Engineer: The target is a DUF4442 domain-containing protein.

Target sequence: MTEKSMLQKVYAQVDKLPTPLKTRAFTLLFGRAVKYFKTSGLKFEWIEPNHSIVVIKNRPTVQNHIGTVHAVAMIMIAESATGALVGLNVPANAIPVIKRMEVDYRKRAAGDMKAEAMLTQEQITMMQTEERGEVDVAVTITDGESKEPIFVRAIWAWTPKRKG

Starting binder: QLFAGMSGAQLFKFLAVLPMLIFGDEDEDFLEELLDDDDDDLDDEEREEARAFWAELRRLSPEERERKYEELVELARERVRRRDRDDDR

In silico complex, binder last:
């Protein structure tokens, strides 16, 4: 009997819904599991096993002192977009963790921001067949003027759950 | 496009059943968190309807909750189909 992870169970149920409701339901349930996602005001604009888009509005609660999205909040949307894909694809008994994030703050961001993450089919197959491993999840961060003010590299790892 | 014409209470119903179905979670704290969502302005009547629906879900078996969810899914799909017909004018 093949077990599904909690996130995979969530996706299977929300995937039954028409797209606009699907992303809203996934946002709600993902935020129940990942409290910081919820409190940061992040939302999924798109979610499939190979493709995610996470957005953040430039609200006062996520701003720096200049009125743009805080540098750490920019990292949060990247981590969430990439991590959701890893969580959807790794074996049910595996725990995904962020291993490394590298960030270059190139230009001042403007307005709302989004992170778009992608997995190749080869990466998905690897995650589903390997008990443990690492994956560099492609992610692009754009701002409200459709520019790329930051560059992010996100490397995730997964390992089996073990009793201590 | 999202569900034009759908009330907050109707949307709440779609979102309320999933935690119980998936997690078995009847946590009243989660109900209150769901009702406090910044993006959903529910009036008092809608909040009362949402609480009544939550109470109904709590009395259901897991199988009944699954059937309820399937009914809500079909209702959502029908609303999308109806909107598409209206937009073809």
């Amino acid at each position: 009997m093949t077990e599904k992870s909690m996130l995979q169970k969530v996706y299977a149920q929300v995937d039954k819904l028409p797209t606009p409701l699907k992303t809203r339901a996934f946002t709600l349930l993902f935020g129940r599991a990942v409290k910081y996602f919820k409190t940061s005001g992040l939302k999924f604009e798109w979610i499939e096993p190979n493709h995610s888009i996470v957005v953040i509005k430039n609200r006062p609660t996520v701003q720096n002192h200049i009125g743009t999205v805080h540098a750490v909040a920019m990292i949060m949307i990247a981590e969430s977009a990439t991590g959701a894909l890893v969580g959807l694809n790794v074996p049910a008994n595996a725990i995904p963790v962020i291993k490394r994030m590298e960030v270059d703050y190139r230009k001042r961001a403007a307005g709302d921001m989004k992170a778009e993450a992608m997995l190749t089919q080869e990466q998905i197959t690897m995650m589903q067949t390997e008990e443990r491993g690492e994956v560099d999840v492609a992610v692009t961060i754009t701002d409200g003027e459709s520019k790329e003010p930051i560059f992010v590299r996100a490397i995730w790892a997964w390992t089996p759950k073990r009793k201590g | 496009q999202l569900f034009a014409g759908m009330s907050g209470a109707q949307l709440f119903k779609f979102l309320a059943v999933l935690p119980m179905l998936i997690f078995g979670d009847e946590d009243e704290d989660f109900l209150e968190e769901l009702l406090d969502d910044d993006d959903d302005d529910l009036d008092d009547e809608e909040r009362e309807e949402a609480r009544a629906f939550w109470a109904e879900l709590r009395r259901l078996s897991p199988e009944e909750r699954e059937r309820k969810y399937e009914e809500l899914v079909e209702l959502a799909r029908e609303r999308v189909r109806r909107r598409d017909r209206d937009d073809d004018r």

Analyst: All structures and binding outcomes here are computed predictions, not measurements.

Engineer: The first round is F23A. The binder's Phe23, in helix 1, rests on the target's Met6 and Val10. Gain, loss or no real change?

Analyst: A predicted gain, so this becomes the template. Ala23 meets target Met6 and Lys9, and the binder shifts: its Phe3 and Phe14 leave target Leu21, while its Phe12 settles on target Arg24 and Ala25. Removing the bulky ring probably lets the helix reseat.

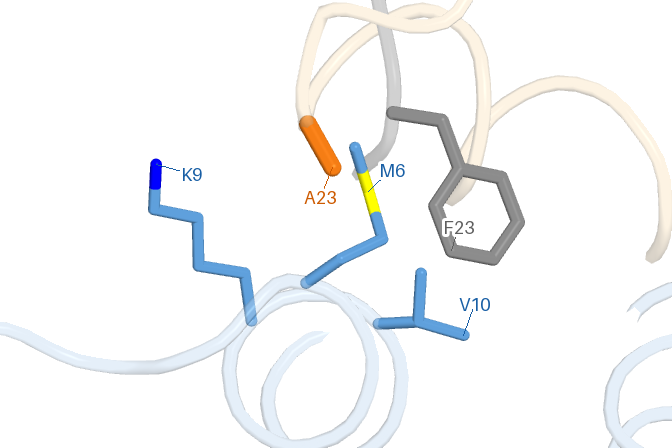
F23A by target Met6, Lys9 and Val10, with the old binder overlaid on the new pose; the old side chain is gray, the new orange and target residues blue. Only one of the repeated predictions is pictured each time, with dashes for its possible hydrogen bonds; the text goes by what most predictions agree on, which may be fewer bonds.

Engineer: Binder Ala16 grazes target Ala25, Leu28 and Leu29. Does A16N strengthen or weaken binding?

Analyst: It is predicted to weaken it greatly. Asn16 grazes the same residues, but binder Glu70 loses its salt bridge to target Lys16. A larger, polar group likely fits poorly against this nonpolar patch.

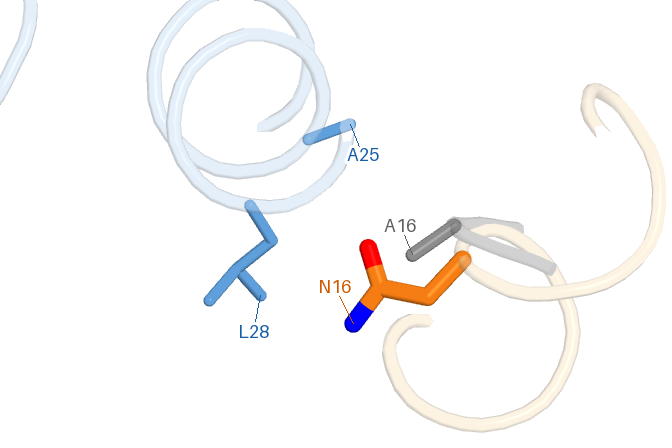
A16N beside target Ala25 and Leu28.

Engineer: In helix 2, binder Phe30 covers target Leu28, Leu29 and Arg32, and binder Leu34 touches Leu28. Is F30E/L34I a gain or a loss?

Analyst: A loss, as modelled. Glu30 pairs with target Arg32 and Ile34 moves against it, while binder Asp27 loses its bridge there. Both positions let go of the target leucines, which may be the cost.

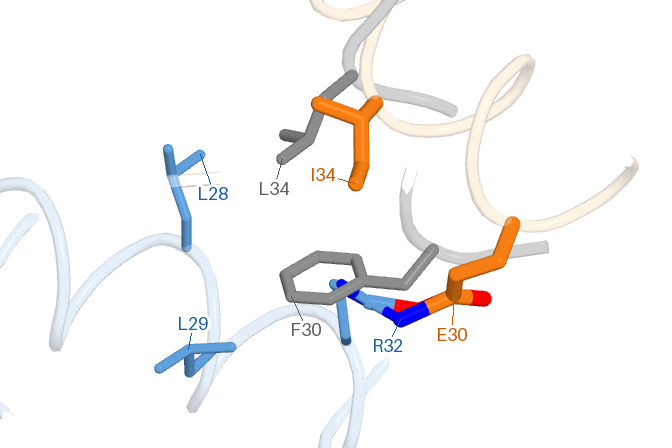
F30E/L34I with target Leu28, Leu29 and Arg32.

Engineer: Binder Ala23 sits on target Met6 and Lys9. Binder Arg77, in helix 4, hydrogen-bonds to the target's Lys16 backbone and lies against Pro18. Would A23D/R77Y lose grip?

Analyst: Yes, its predicted grip loosens sharply, and no reliable pose emerges. Burying a charge or losing the hydrogen bond could be responsible.

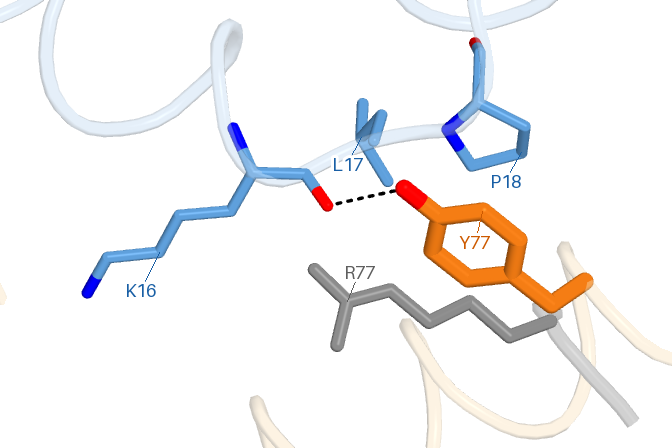
R77Y near target Lys16, Leu17 and Pro18.

Engineer: Binder Ala16 skims target Ala25, Leu28 and Leu29, and binder Val73 contacts target Lys16 and Leu17. Is A16E/V73E stronger or weaker?

Analyst: Far weaker in the prediction, with no trustworthy placement. Both mutations put charge beside leucines, plausibly at a cost, but their effects cannot be separated.

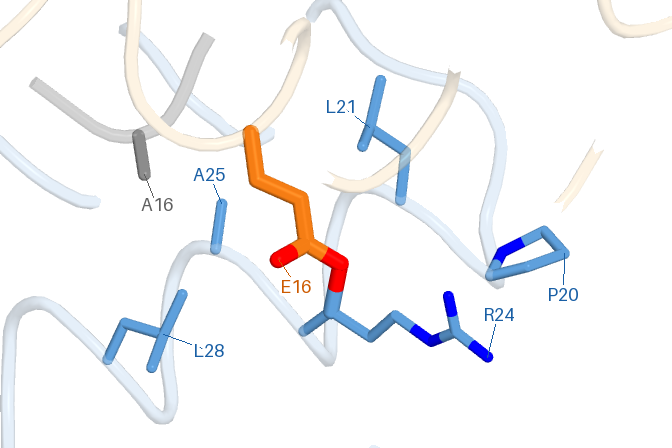
A16E near target Arg24, Ala25 and Leu28.

Engineer: Binder Met20 leans on target Leu29, and binder Leu34 on target Leu28. Does M20S/L34M outperform the template?

Analyst: No, it is predicted to underperform. Ser20 only brushes target Val10 and Leu29, and Met34 hardly reaches Leu28. Thinner hydrophobic packing is the likely cause.

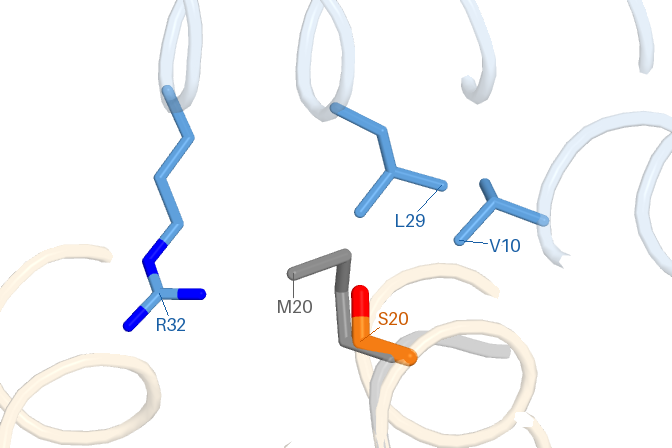
M20S with target Val10, Leu29 and Arg32.

Engineer: Binder Tyr69 lies against target Gln13 and Lys16, hydrogen-bonding to the Gln13 backbone. Say we make Y69F: gain, loss or no change?

Analyst: No real predicted change, so the template stays. Phe69 gives up the hydrogen bond but adds target Leu17, perhaps an even trade.

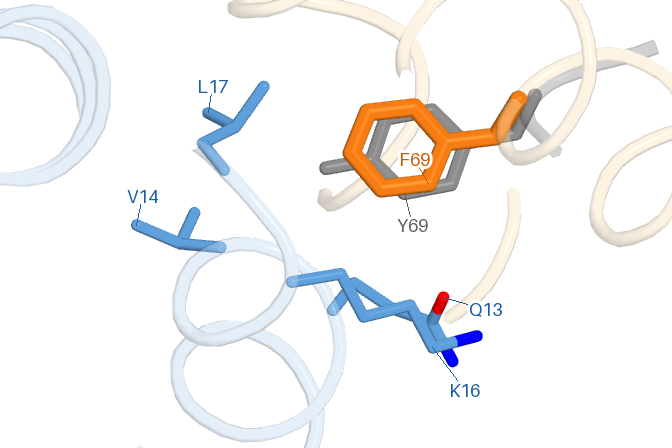
Y69F among target Gln13, Lys16 and Leu17.

Engineer: Binder Ala76, in helix 4, just reaches target Leu21. Does A76F strengthen or weaken binding?

Analyst: It is expected to weaken it severely, leaving no dependable pose. There is probably no room for a ring.

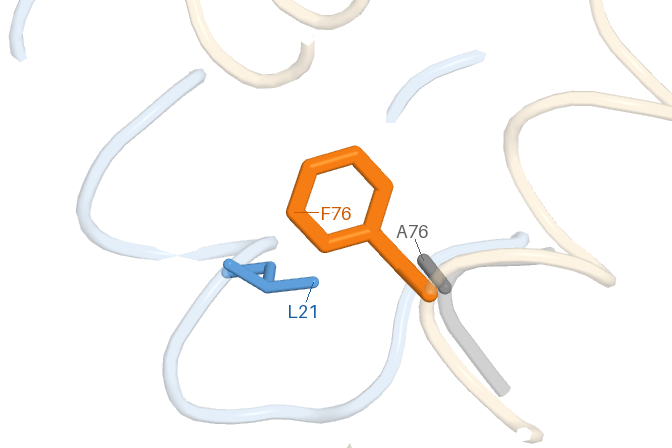
A76F beside target Leu21.

Engineer: Y69F/V80I changes binder Tyr69, on target Gln13 and Lys16, and binder Val80, on target Pro18. Gain or loss?

Analyst: A computed gain, and both mutations enter the template. Phe69 again adds target Leu17, and Ile80 spans target Pro18 and Leu21. Since Y69F alone is neutral, isoleucine's extra nonpolar reach probably makes the difference.

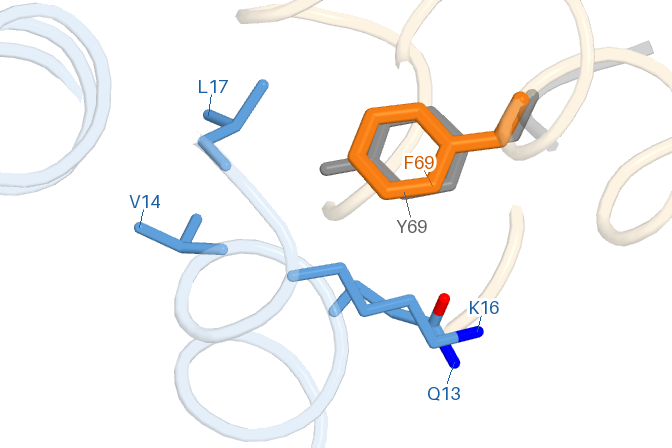
Y69F with target Gln13, Val14, Lys16 and Leu17.

Engineer: Binder Phe12 nestles against target Leu21, Arg24, Ala25 and Leu28, while binder Ala16 grazes Leu28 and Leu29. Would F12Y/A16L lose grip?

Analyst: Yes, the modelled grip loosens. Leu16 presses on target Ala25 and Leu28, but Tyr12 keeps only glancing contact and binder Leu34 leaves Leu28. The added bulk may crowd out existing packing.

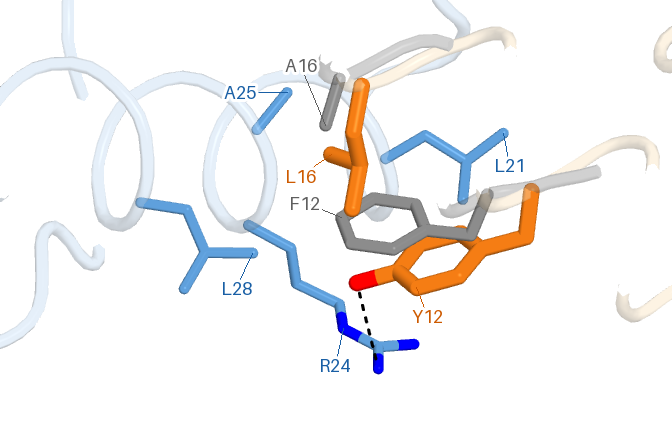
F12Y/A16L with target Leu21, Arg24, Ala25 and Leu28.

Engineer: Binder Phe30 covers target Leu28, Leu29 and Arg32, and binder Glu33 skirts target Arg32 and Lys38. Is F30M/E33Q stronger or weaker?

Analyst: Neither; predicted binding is comparable, and the template stands. Met30 keeps only target Arg32, to which Gln33 hydrogen-bonds, perhaps offsetting the lost leucine contacts.

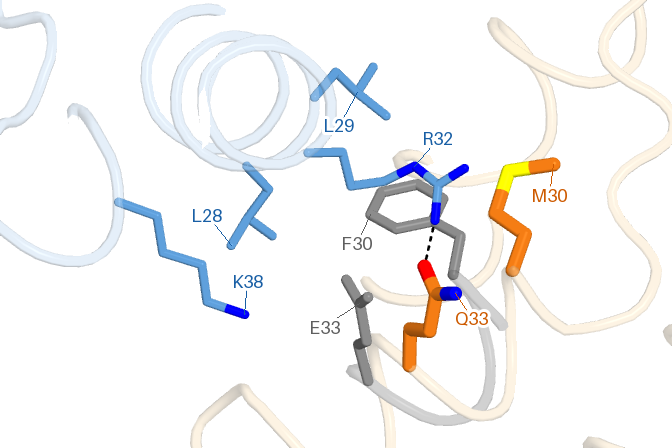
F30M/E33Q near target Leu28, Leu29, Arg32 and Lys38.

Engineer: Binder Pro19 touches target Val10, Gln13, Val14 and Leu29. Binder Glu66 hydrogen-bonds to target Gln13 and forms a salt bridge with Lys16. Does P19I/E66Q outperform the template?

Analyst: Yes, it is predicted to, and both carry forward. Ile19 keeps the same neighbors, and Gln66 retains the hydrogen bond without the bridge. Binder Ala23 gains target Val10, and binder Ile80 gains target Pro20. Replacing proline may steady helix 1 and fill the space better, though neither mutation is isolated.

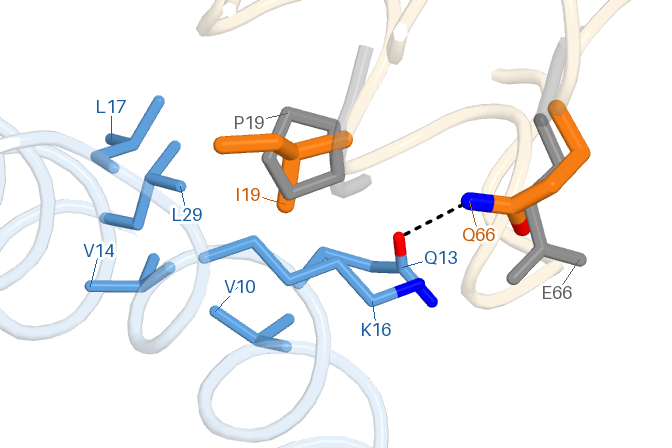
P19I/E66Q among target Val10, Gln13, Val14, Lys16 and Leu29.

Engineer: Binder Asp37, in a loop, has no lasting target contact. With D37Y, gain, loss or no change?

Analyst: No real change is predicted. Tyr37 reaches target Leu28, but a contact from a loop at the rim may be worth little.

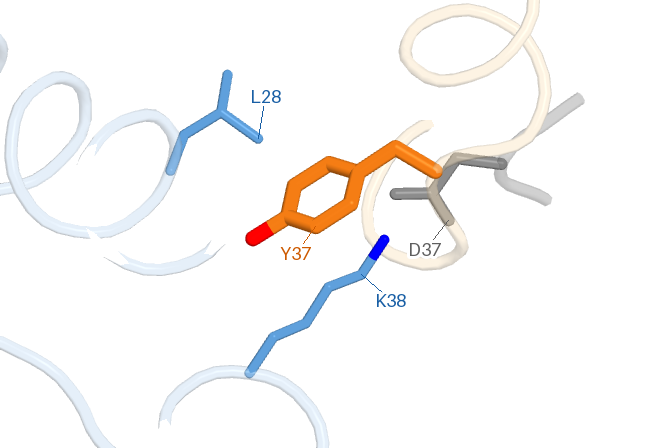
D37Y near target Leu28 and Lys38.

Engineer: Neither binder Asp37 nor Glu48, in helix 3, steadily touches the target. Does D37Y/E48D strengthen or weaken binding?

Analyst: Neither; predicted binding stays about level. Tyr37 again meets target Leu28, and Asp48 remains off the interface.

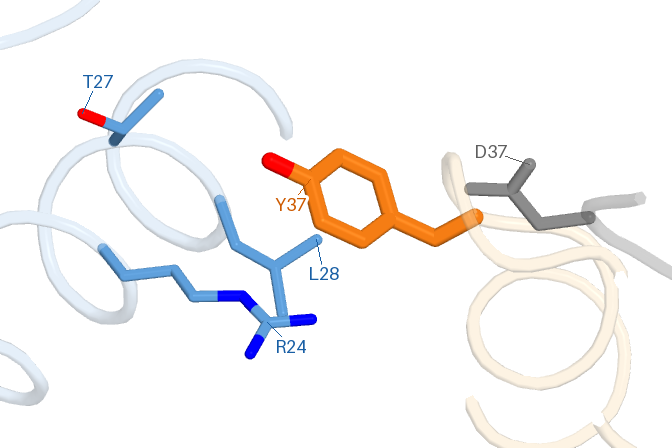
D37Y near target Arg24, Thr27 and Leu28.

Engineer: Binder Leu34 rests on target Leu28, and binder Val73 on target Leu17. Is L34Y/V73I a gain or a loss?

Analyst: A predicted loss. Tyr34 keeps target Leu28, and Ile73 touches target Lys16 as well as Leu17. The contacts do not explain the drop.

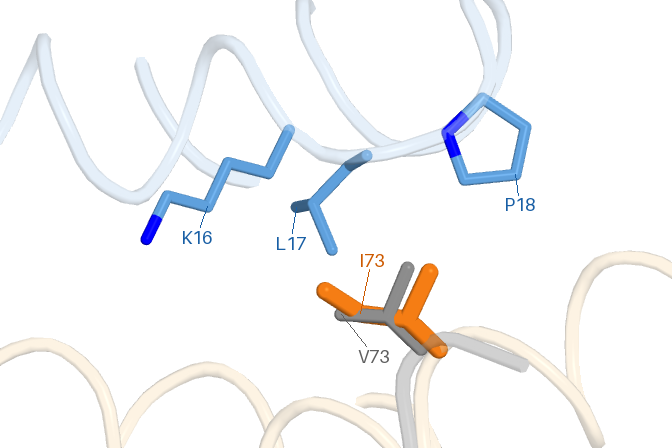
V73I beside target Lys16, Leu17 and Pro18.

Engineer: Binder Leu34 contacts target Leu28, while binder Asp37 has no steady partner. Would L34I/D37Y lose grip?

Analyst: No, its computed grip stays about the same, and the template is unchanged. Ile34 and Tyr37 both meet target Leu28. Binder Asp29 and Glu33 gain salt bridges to target Arg32 and Lys38 respectively, with no evident benefit. Isoleucine seems tolerable here, which casts suspicion on F30E in the earlier pairing.

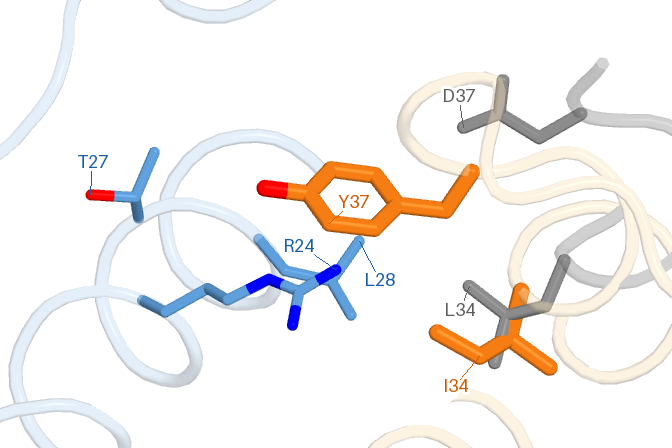
L34I/D37Y near target Arg24, Thr27 and Leu28.

Engineer: Which design is best overall?

Analyst: The one carrying P19I/F23A/E66Q/Y69F/V80I. It is predicted to bind far better than the start, with a confidently modelled interface.

Final binder: QLFAGMSGAQLFKFLAVLIMLIAGDEDEDFLEELLDDDDDDLDDEEREEARAFWAELRRLSPEERQRKFEELVELARERIRRRDRDDDR

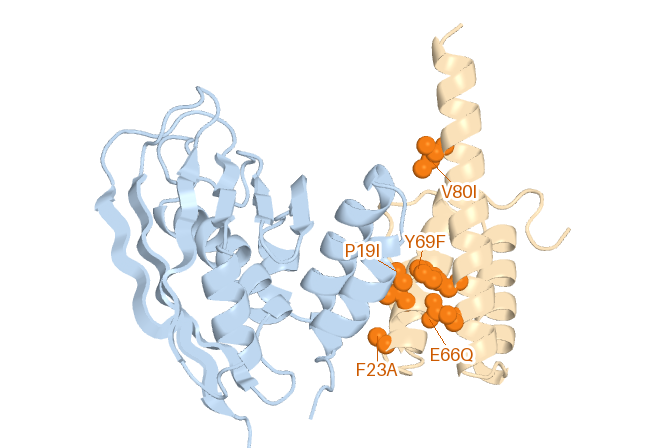
The whole final complex, with the target pale blue, the binder pale orange and side chains that differ from the start as orange spheres.

Engineer: What does this target want from a binder?

Analyst: The predictions favor closely fitted nonpolar side chains. Binder Phe12, Ile19 and Met20 in helix 1, with Phe30 and Leu34 in helix 2, cover target Val10, Val14, Ala25, Leu28 and Leu29. In helix 4, binder Phe69, Val73 and Ile80 cover target Leu17, Pro18 and Pro20. Binder positions 16, 23 and 76 do best as alanine among the residues tried.

Around that core, the favored design sets acidic residues against target Arg32 and Lys16, and hydrogen-bonds binder Gln66 to target Gln13 and binder Arg77 to the target's Lys16 backbone. The predictions argue against bulk at the alanine positions and against polar or charged groups facing the leucines, and they show little reward for extra contacts at the rim.